Design review of a minibinder against a YlbF family regulator

The starting design is a helical minibinder of 72 residues that lies across the helices of its target, a YlbF family regulator from Acidaminococcaceae. All structures and binding changes here come from a computational model judging predicted interfaces, and none is measured.

Target sequence: MNVYDEMNNLCKAIKESHEYKVLVEAKGKLATDSSAESMVKDFLKQKQELEIAQYQGQKPDDAKVKKMQDLYNVLQLNPVAGEYIQAYIRFQMMFGDLSKTLSDTLKEVMD

Starting design: MSEYLRELEEAIERGDGDEVLRLFASVGFPLPPEVREILRRAASGSPRSRRRARRVARIFAPFHEIFEEILN

The predicted pose of the binder on its target:
Amino acid sequence: MNVYDEMNNLCKAIKESHEYKVLVEAKGKLATDSSAESMVKDFLKQKQELEIAQYQGQKPDDAKVKKMQDLYNVLQLNPVAGEYIQAYIRFQMMFGDLSKTLSDTLKEVMD
Amino acid sequence: MSEYLRELEEAIERGDGDEVLRLFASVGFPLPPEVREILRRAASGSPRSRRRARRVARIFAPFHEIFEEILN
């Protein structure tokens, strides 16, 4: 049994998780609410831009971080958008734990 | 997705560690900061180093589809 087969099996298991199923359900509701969907897409796009800068070693722009926090608070006032963002964050937290374990193993391979 | 993996491998082949990290960030994959730096150095390093970074990229490539489905 090789590493790549096990990673594919892990991907299947992630799709069966509670966190993934809740997120997919919330995404389905989001797809029928164009206002909520637009707010979520804008938030996730801006979050992604901040994450790319962090991954490249740049310090976070404090004004952009505050704008993100303000947008997050506004999203929570929309039940459909809020439900999706909360489900997305919970999924990210679960995956972060898996990513840490995998990353510790990969450090050994990379010398 | 083979196109995503191809982009990762091309960035590694040309030694562009910053682009490798951008590609991981573009799918929302949460990497710890110390691993980000190790991967950047390996992807920007010697041919032996880049081969190892390529193996890492192949391990993470299956997760790309999950994150694409969630975001799109």

The binder's second helix rests against target I52 and Y55, and the following loop crosses target Q92, F95 and S99. Its fourth helix runs along a largely hydrophobic surface from target M110 to Y88. Each candidate makes one or more swaps in the incumbent, the best binder so far.

Given L39→N, I66→V and L71→F, the candidate is expected to fall short of the incumbent. In the fourth helix, binder I66 meets target C11, K15 and F91, and L71 meets target Y88, while L39 in the third helix has no lasting contact. The candidate cannot be placed reliably on the target, so the responsible swap is unknown.

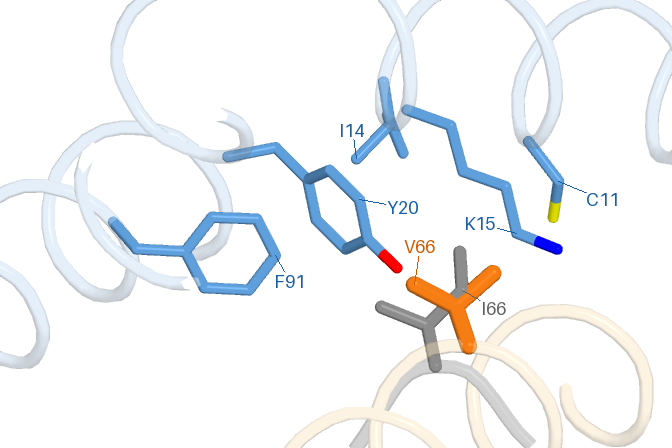
The I66→V swap near target C11, K15 and F91, with the old side chain gray, the new one orange and target residues blue. These views use one predicted model apiece and draw its polar contacts as dashes; the text goes by what most predictions agree on, which may be fewer bonds.

F63→H yields a looser predicted binder. The phenylalanine sits among target M7, L10, C11, I14, F95 and L102. No dependable pose emerges for histidine, but its polar ring probably suits this greasy patch poorly.

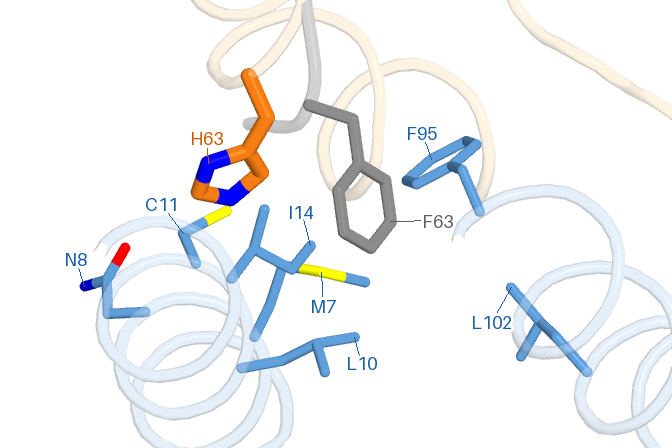
F63→H amid target M7, L10, C11, I14, F95 and L102.

Together, P30→D, F60→Y, F63→W and E69→D seem to hurt modelled binding. Binder P30, F60 and F63 cover the area around target F95 and L102, while E69 pairs with target K15. Added charge, larger rings or a shorter acid could each interfere, but the candidate's placement is too uncertain to tell.

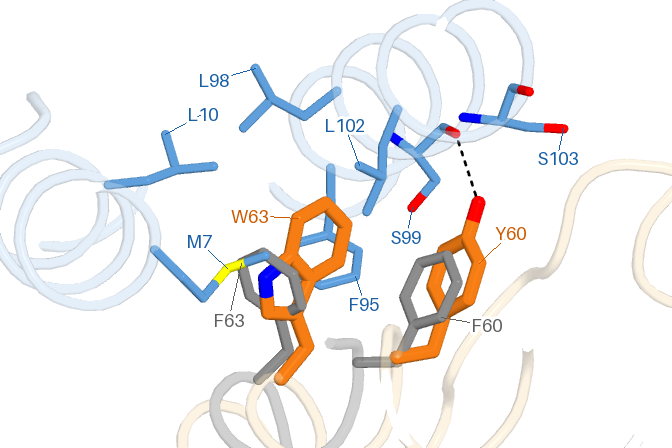
F63→W and F60→Y near target M7, F95, S99 and L102.

On this prediction, I59→V would leave binding about the same, and the incumbent stays. Valine, one carbon smaller, keeps target L102 and L106 but no longer reaches Y4, suggesting that this contact adds little.

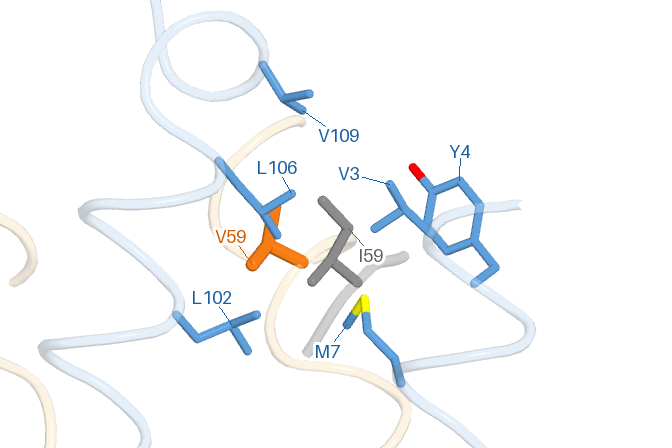
I59→V beside target Y4, L102 and L106.

Once R40→E, V56→I and R58→N are made, the predicted interaction is undermined. Binder R40 hydrogen-bonds to the backbone of target Y55, V56 leans on target M110, and R58 grazes target Y4. Glutamate cannot donate arginine's hydrogen bond, though without a trustworthy pose that is only one possible cause.

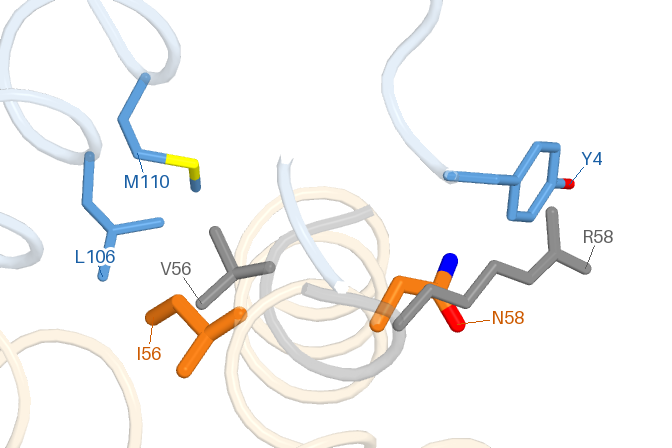
V56→I and R58→N with target Y4, L106 and M110.

The swaps L21→H, R22→K, F29→D and F67→K compromise predicted affinity. Binder L21 and R22 lie on target Y55 and I52, and both phenylalanines touch target F95. The new arrangement is unresolved, but placing charges against that aromatic surface is plausibly costly.

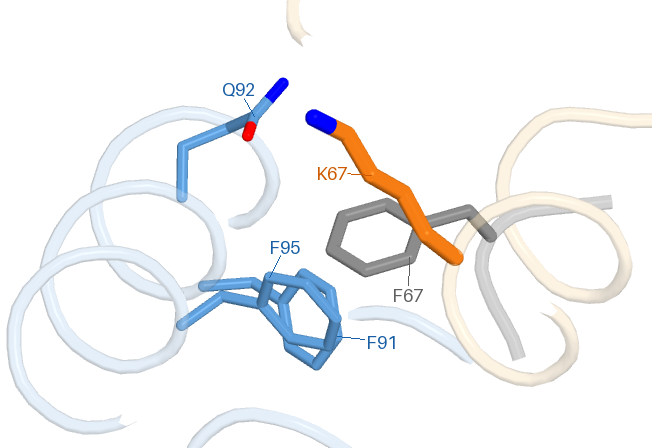
F67→K next to target F91, Q92 and F95.

With G28→S, the candidate is expected to bind less well than the incumbent. This loop glycine hydrogen-bonds through its backbone to target Q92. Serine gives no clear pose, perhaps because the turn needs glycine's backbone freedom or lacks room for a side chain.

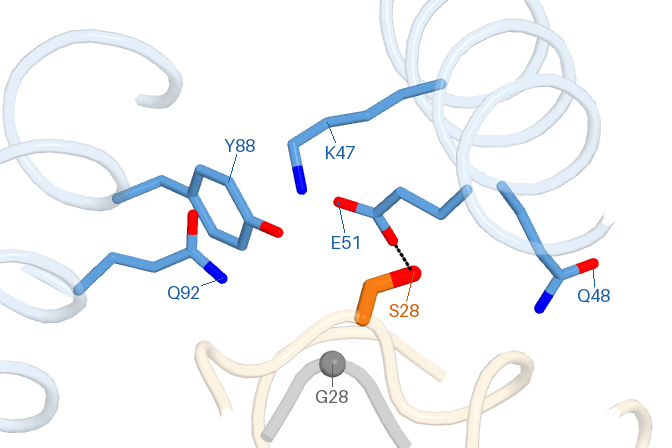
G28→S near target Q48, Y88 and Q92.

L71→V yields a far tighter predicted binder, which becomes the incumbent. At the end of the fourth helix, leucine touches only target Y88, whereas valine also meets target F91 and makes a backbone hydrogen bond to target K27.

Elsewhere, binder E34 gains a hydrogen bond to target S103, and binder R55 gains one to the backbone of target V109. The salt bridges to target D111 and K15 disappear, as does a contact with target L23. Such distant changes suggest that the shorter side chain lets the whole helix settle differently.

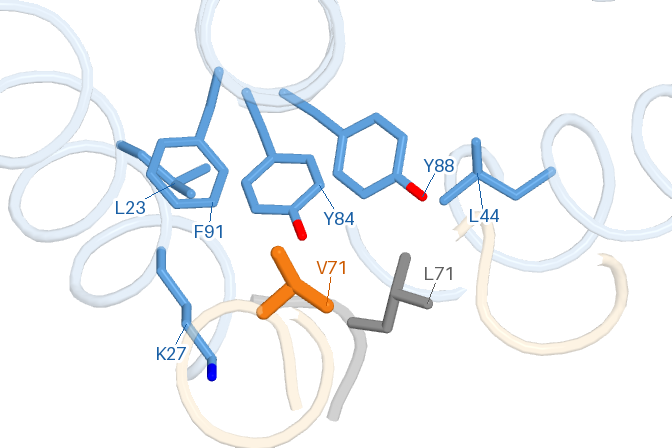
L71→V among target K27, Y88 and F91.

The combination L5→Q, R40→K, F63→L and I66→T seems to help modelled binding, and all four are carried forward. Binder position 63 keeps target F95 but gives up L98 and S99, while position 66 moves from target F95 to C11. Position 5 stays off the interface, and position 40 still only brushes target Y55. Binder P62 gains target M7 and binder F67 gains target Y88, so smaller side chains may let their neighbours fit better, though no single swap can be credited.

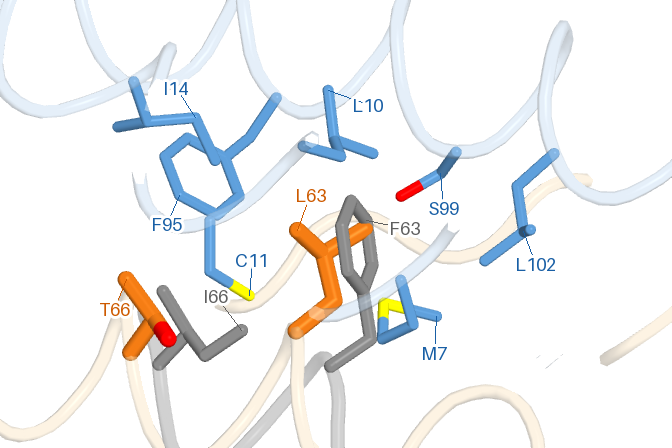
F63→L and I66→T with target M7, C11, F95 and S99.

By this prediction, R36→H, F60→E and F67→M would make binding much weaker, with no settled pose. Binder R36 lies on target Y55, F60 on target S99, L102 and S103, and F67 on target Y88, F91, Q92 and F95. Removing two well-seated rings, one in exchange for a charge, is a likely cause.

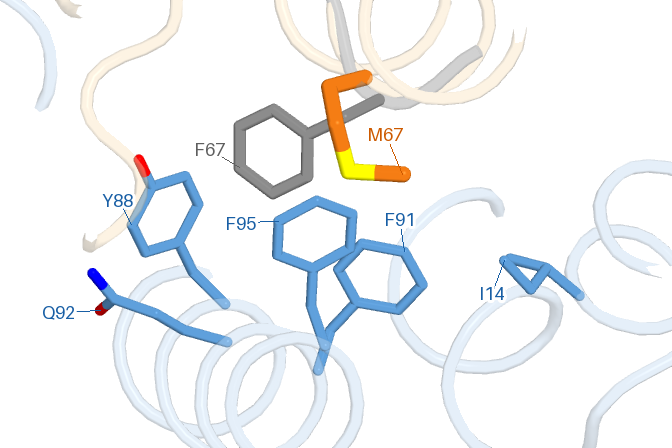
F67→M facing target Y88, F91, Q92 and F95.

With V27→P in place, the computed interaction is severely weakened. The valine only skims target Q48 and Y88, so its contacts hardly explain the drop. Proline may distort the binder's second helix and the loop after it, though there is no reliable structure to confirm this.

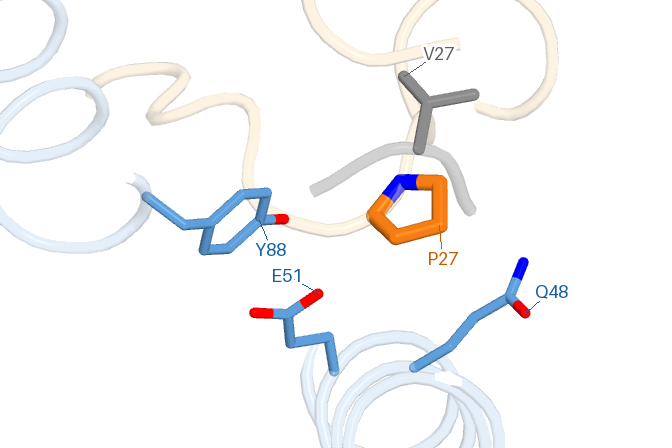
V27→P near target Q48, E51 and Y88.

The E65→D swap boosts predicted affinity and joins the incumbent. Neither acid makes steady contact from this fourth-helix position, and binder P30 loses its backbone hydrogen bond to target S99. The contacts do not explain the gain.

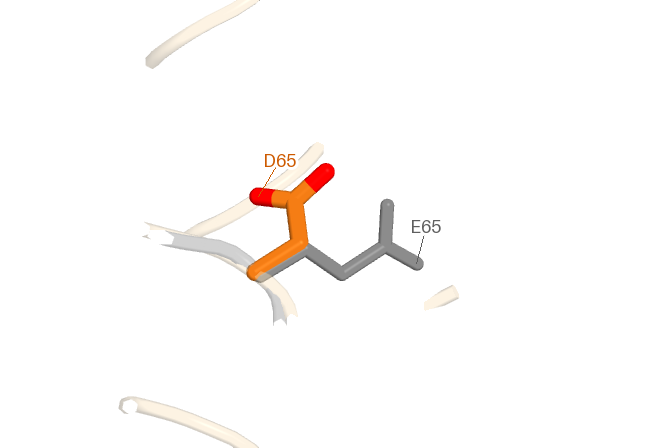
E65→D, with no target residue close enough to be drawn.

Given A25→L, P32→A and L63→R, the candidate is expected to fall far short of the incumbent. Binder A25 fits against target I52 and Y55, P32 against target S99, and L63 against target M7 and F95. Arginine in that hydrophobic site is a natural suspect, but the pose is uncertain and the other swaps may contribute.

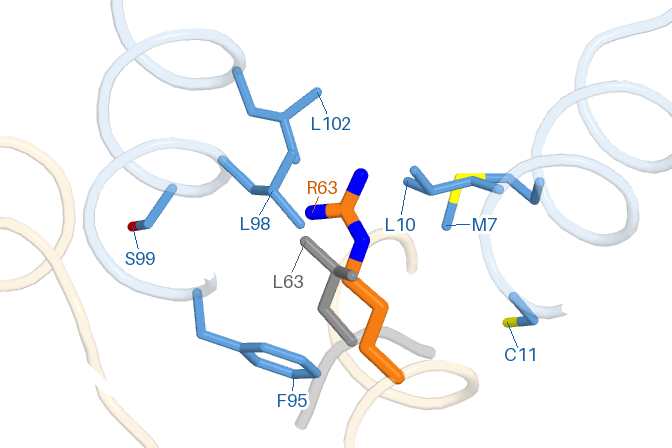
L63→R amid target M7, F95, L98 and L102.

S26→Q yields a much looser predicted binder. Serine lightly touches target Q48 and I52, and glutamine grazes only Q48. Binder R22 loses target I52 and P30 loses target Q92 and F95, although F29 and R58 pick up target Q92 and Y4. The longer side chain may displace the second helix and its loop.

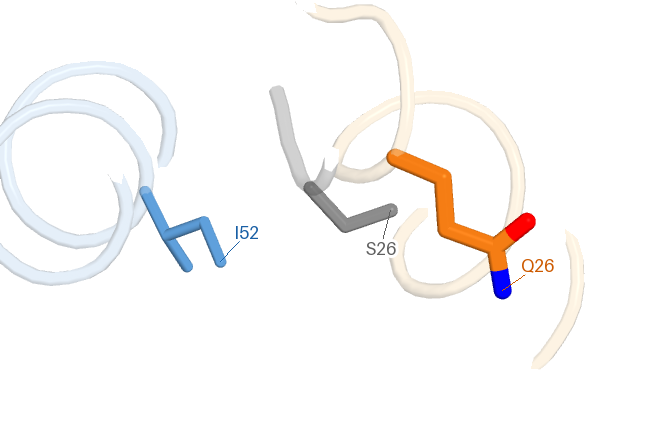
S26→Q beside target I52.

Together, S26→D, R52→E and F60→H seem to hurt modelled binding badly. Binder position 26 stays marginal, and position 52 loosens its hold on target M110. Histidine hydrogen-bonds to target S99 but loses phenylalanine's contacts with target L102 and S103. New polar links from binder E69 and V71 to target K15 and K27 apparently cannot make up for the losses.

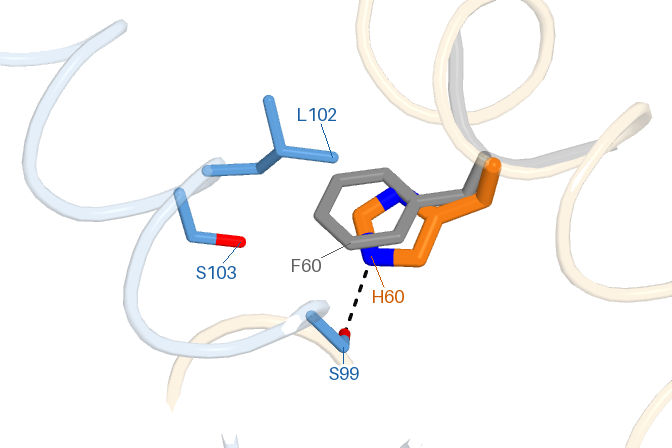
F60→H against target S99, L102 and S103.

On this prediction, R22→N, R36→Y and I70→T would make binding stronger, and this candidate becomes the incumbent. Binder N22 lets go of target I52, while Y36 keeps target Y55, now ring against ring. Binder T70 loses target K15 but retains Y20, F91 and the backbone bond to K27.

Binder L21 and F24 gain target Q56 and Y55, and S26 gains a backbone bond to target Q48, while A25 and E34 lose their packing with target Y55 and S103. A better-seated second helix may explain the result, but the swaps' shares cannot be separated.

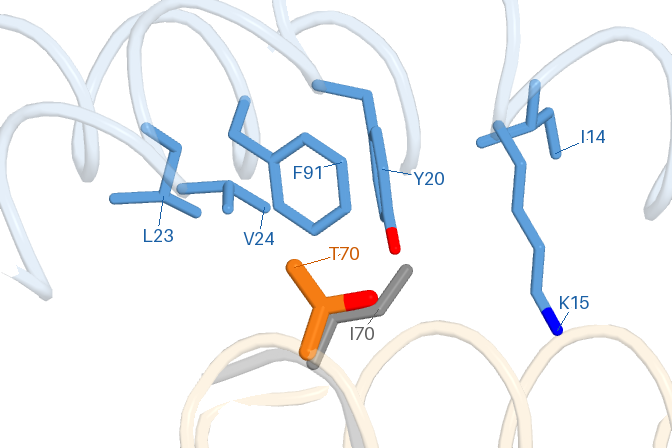
I70→T near target K15, Y20 and F91.

Once F67→M is made alone, the predicted interaction is greatly undermined. Methionine keeps target F91 and F95 but misses Y88 and Q92. The backbone of binder G28 switches from target Q92 to K47 and Y88, and binder S26 loses its bond to target Q48. The flat ring seems to fill this site and to help hold the neighbouring loop in register.

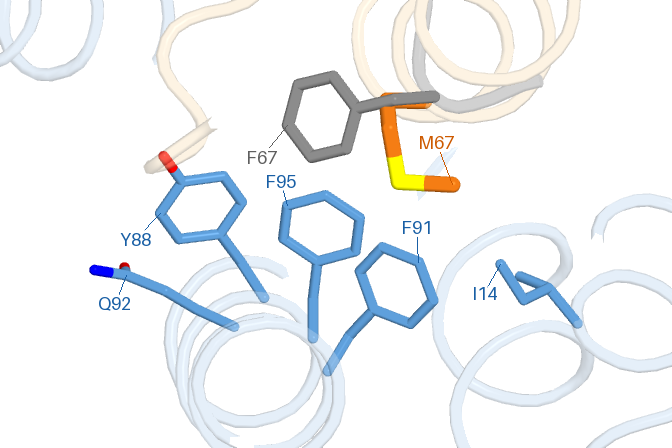
F67→M among target I14, Y88, F91, Q92 and F95.

The swaps P32→V, F67→W and T70→D sharply reduce predicted affinity and leave no credible pose. Binder P32 rests on target S99 and S103, while F67 and T70 both meet target F91. Tryptophan may be too large, and aspartate may sit poorly beside target Y20 and F91, but neither is tested alone.

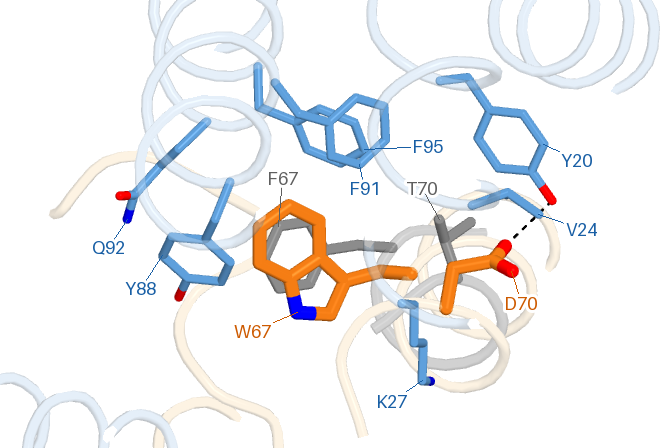
F67→W and T70→D with target Y20, K27, Y88, F91 and F95.

The best design overall carries L5→Q, R22→N, R36→Y, R40→K, F63→L, E65→D, I66→T, I70→T and L71→V. It is predicted to bind far better than the start, through a confidently modelled interface.

Final design: MSEYQRELEEAIERGDGDEVLNLFASVGFPLPPEVYEILKRAASGSPRSRRRARRVARIFAPLHDTFEETVN

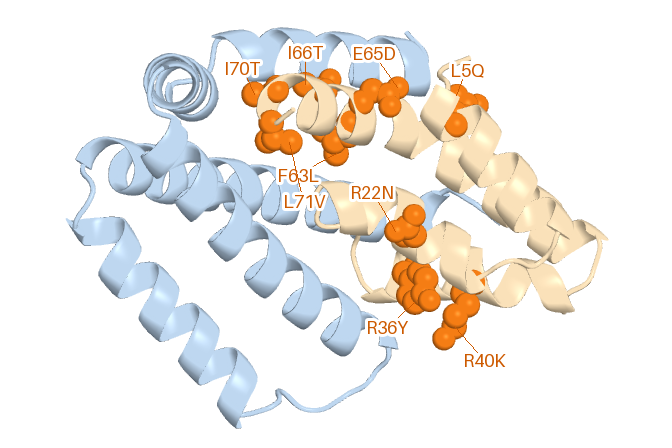
The final complex, with the target pale blue, the binder pale orange and side chains that differ from the start as orange spheres.

The predictions favor a binder that covers target Y88, F91 and F95 with closely fitted hydrophobic side chains. The clearest preferences are phenylalanine at binder position 67 and valine over leucine at 71. Grouped swaps more tentatively support phenylalanine at 60 against target L102, leucine at 63, threonine at 66 and 70, and tyrosine at 36 against target Y55. Position 59 accepts isoleucine or valine.

They also favor keeping binder S26, V27 and G28, the stretch whose backbone bonds to target Q48 and Q92, and avoiding larger side chains or proline there. Histidine at 63 is disfavored, as is every combination that puts a charge at 29, 60, 63 or 67. Individual salt bridges appear to matter less than the fit against the target's hydrophobic surface.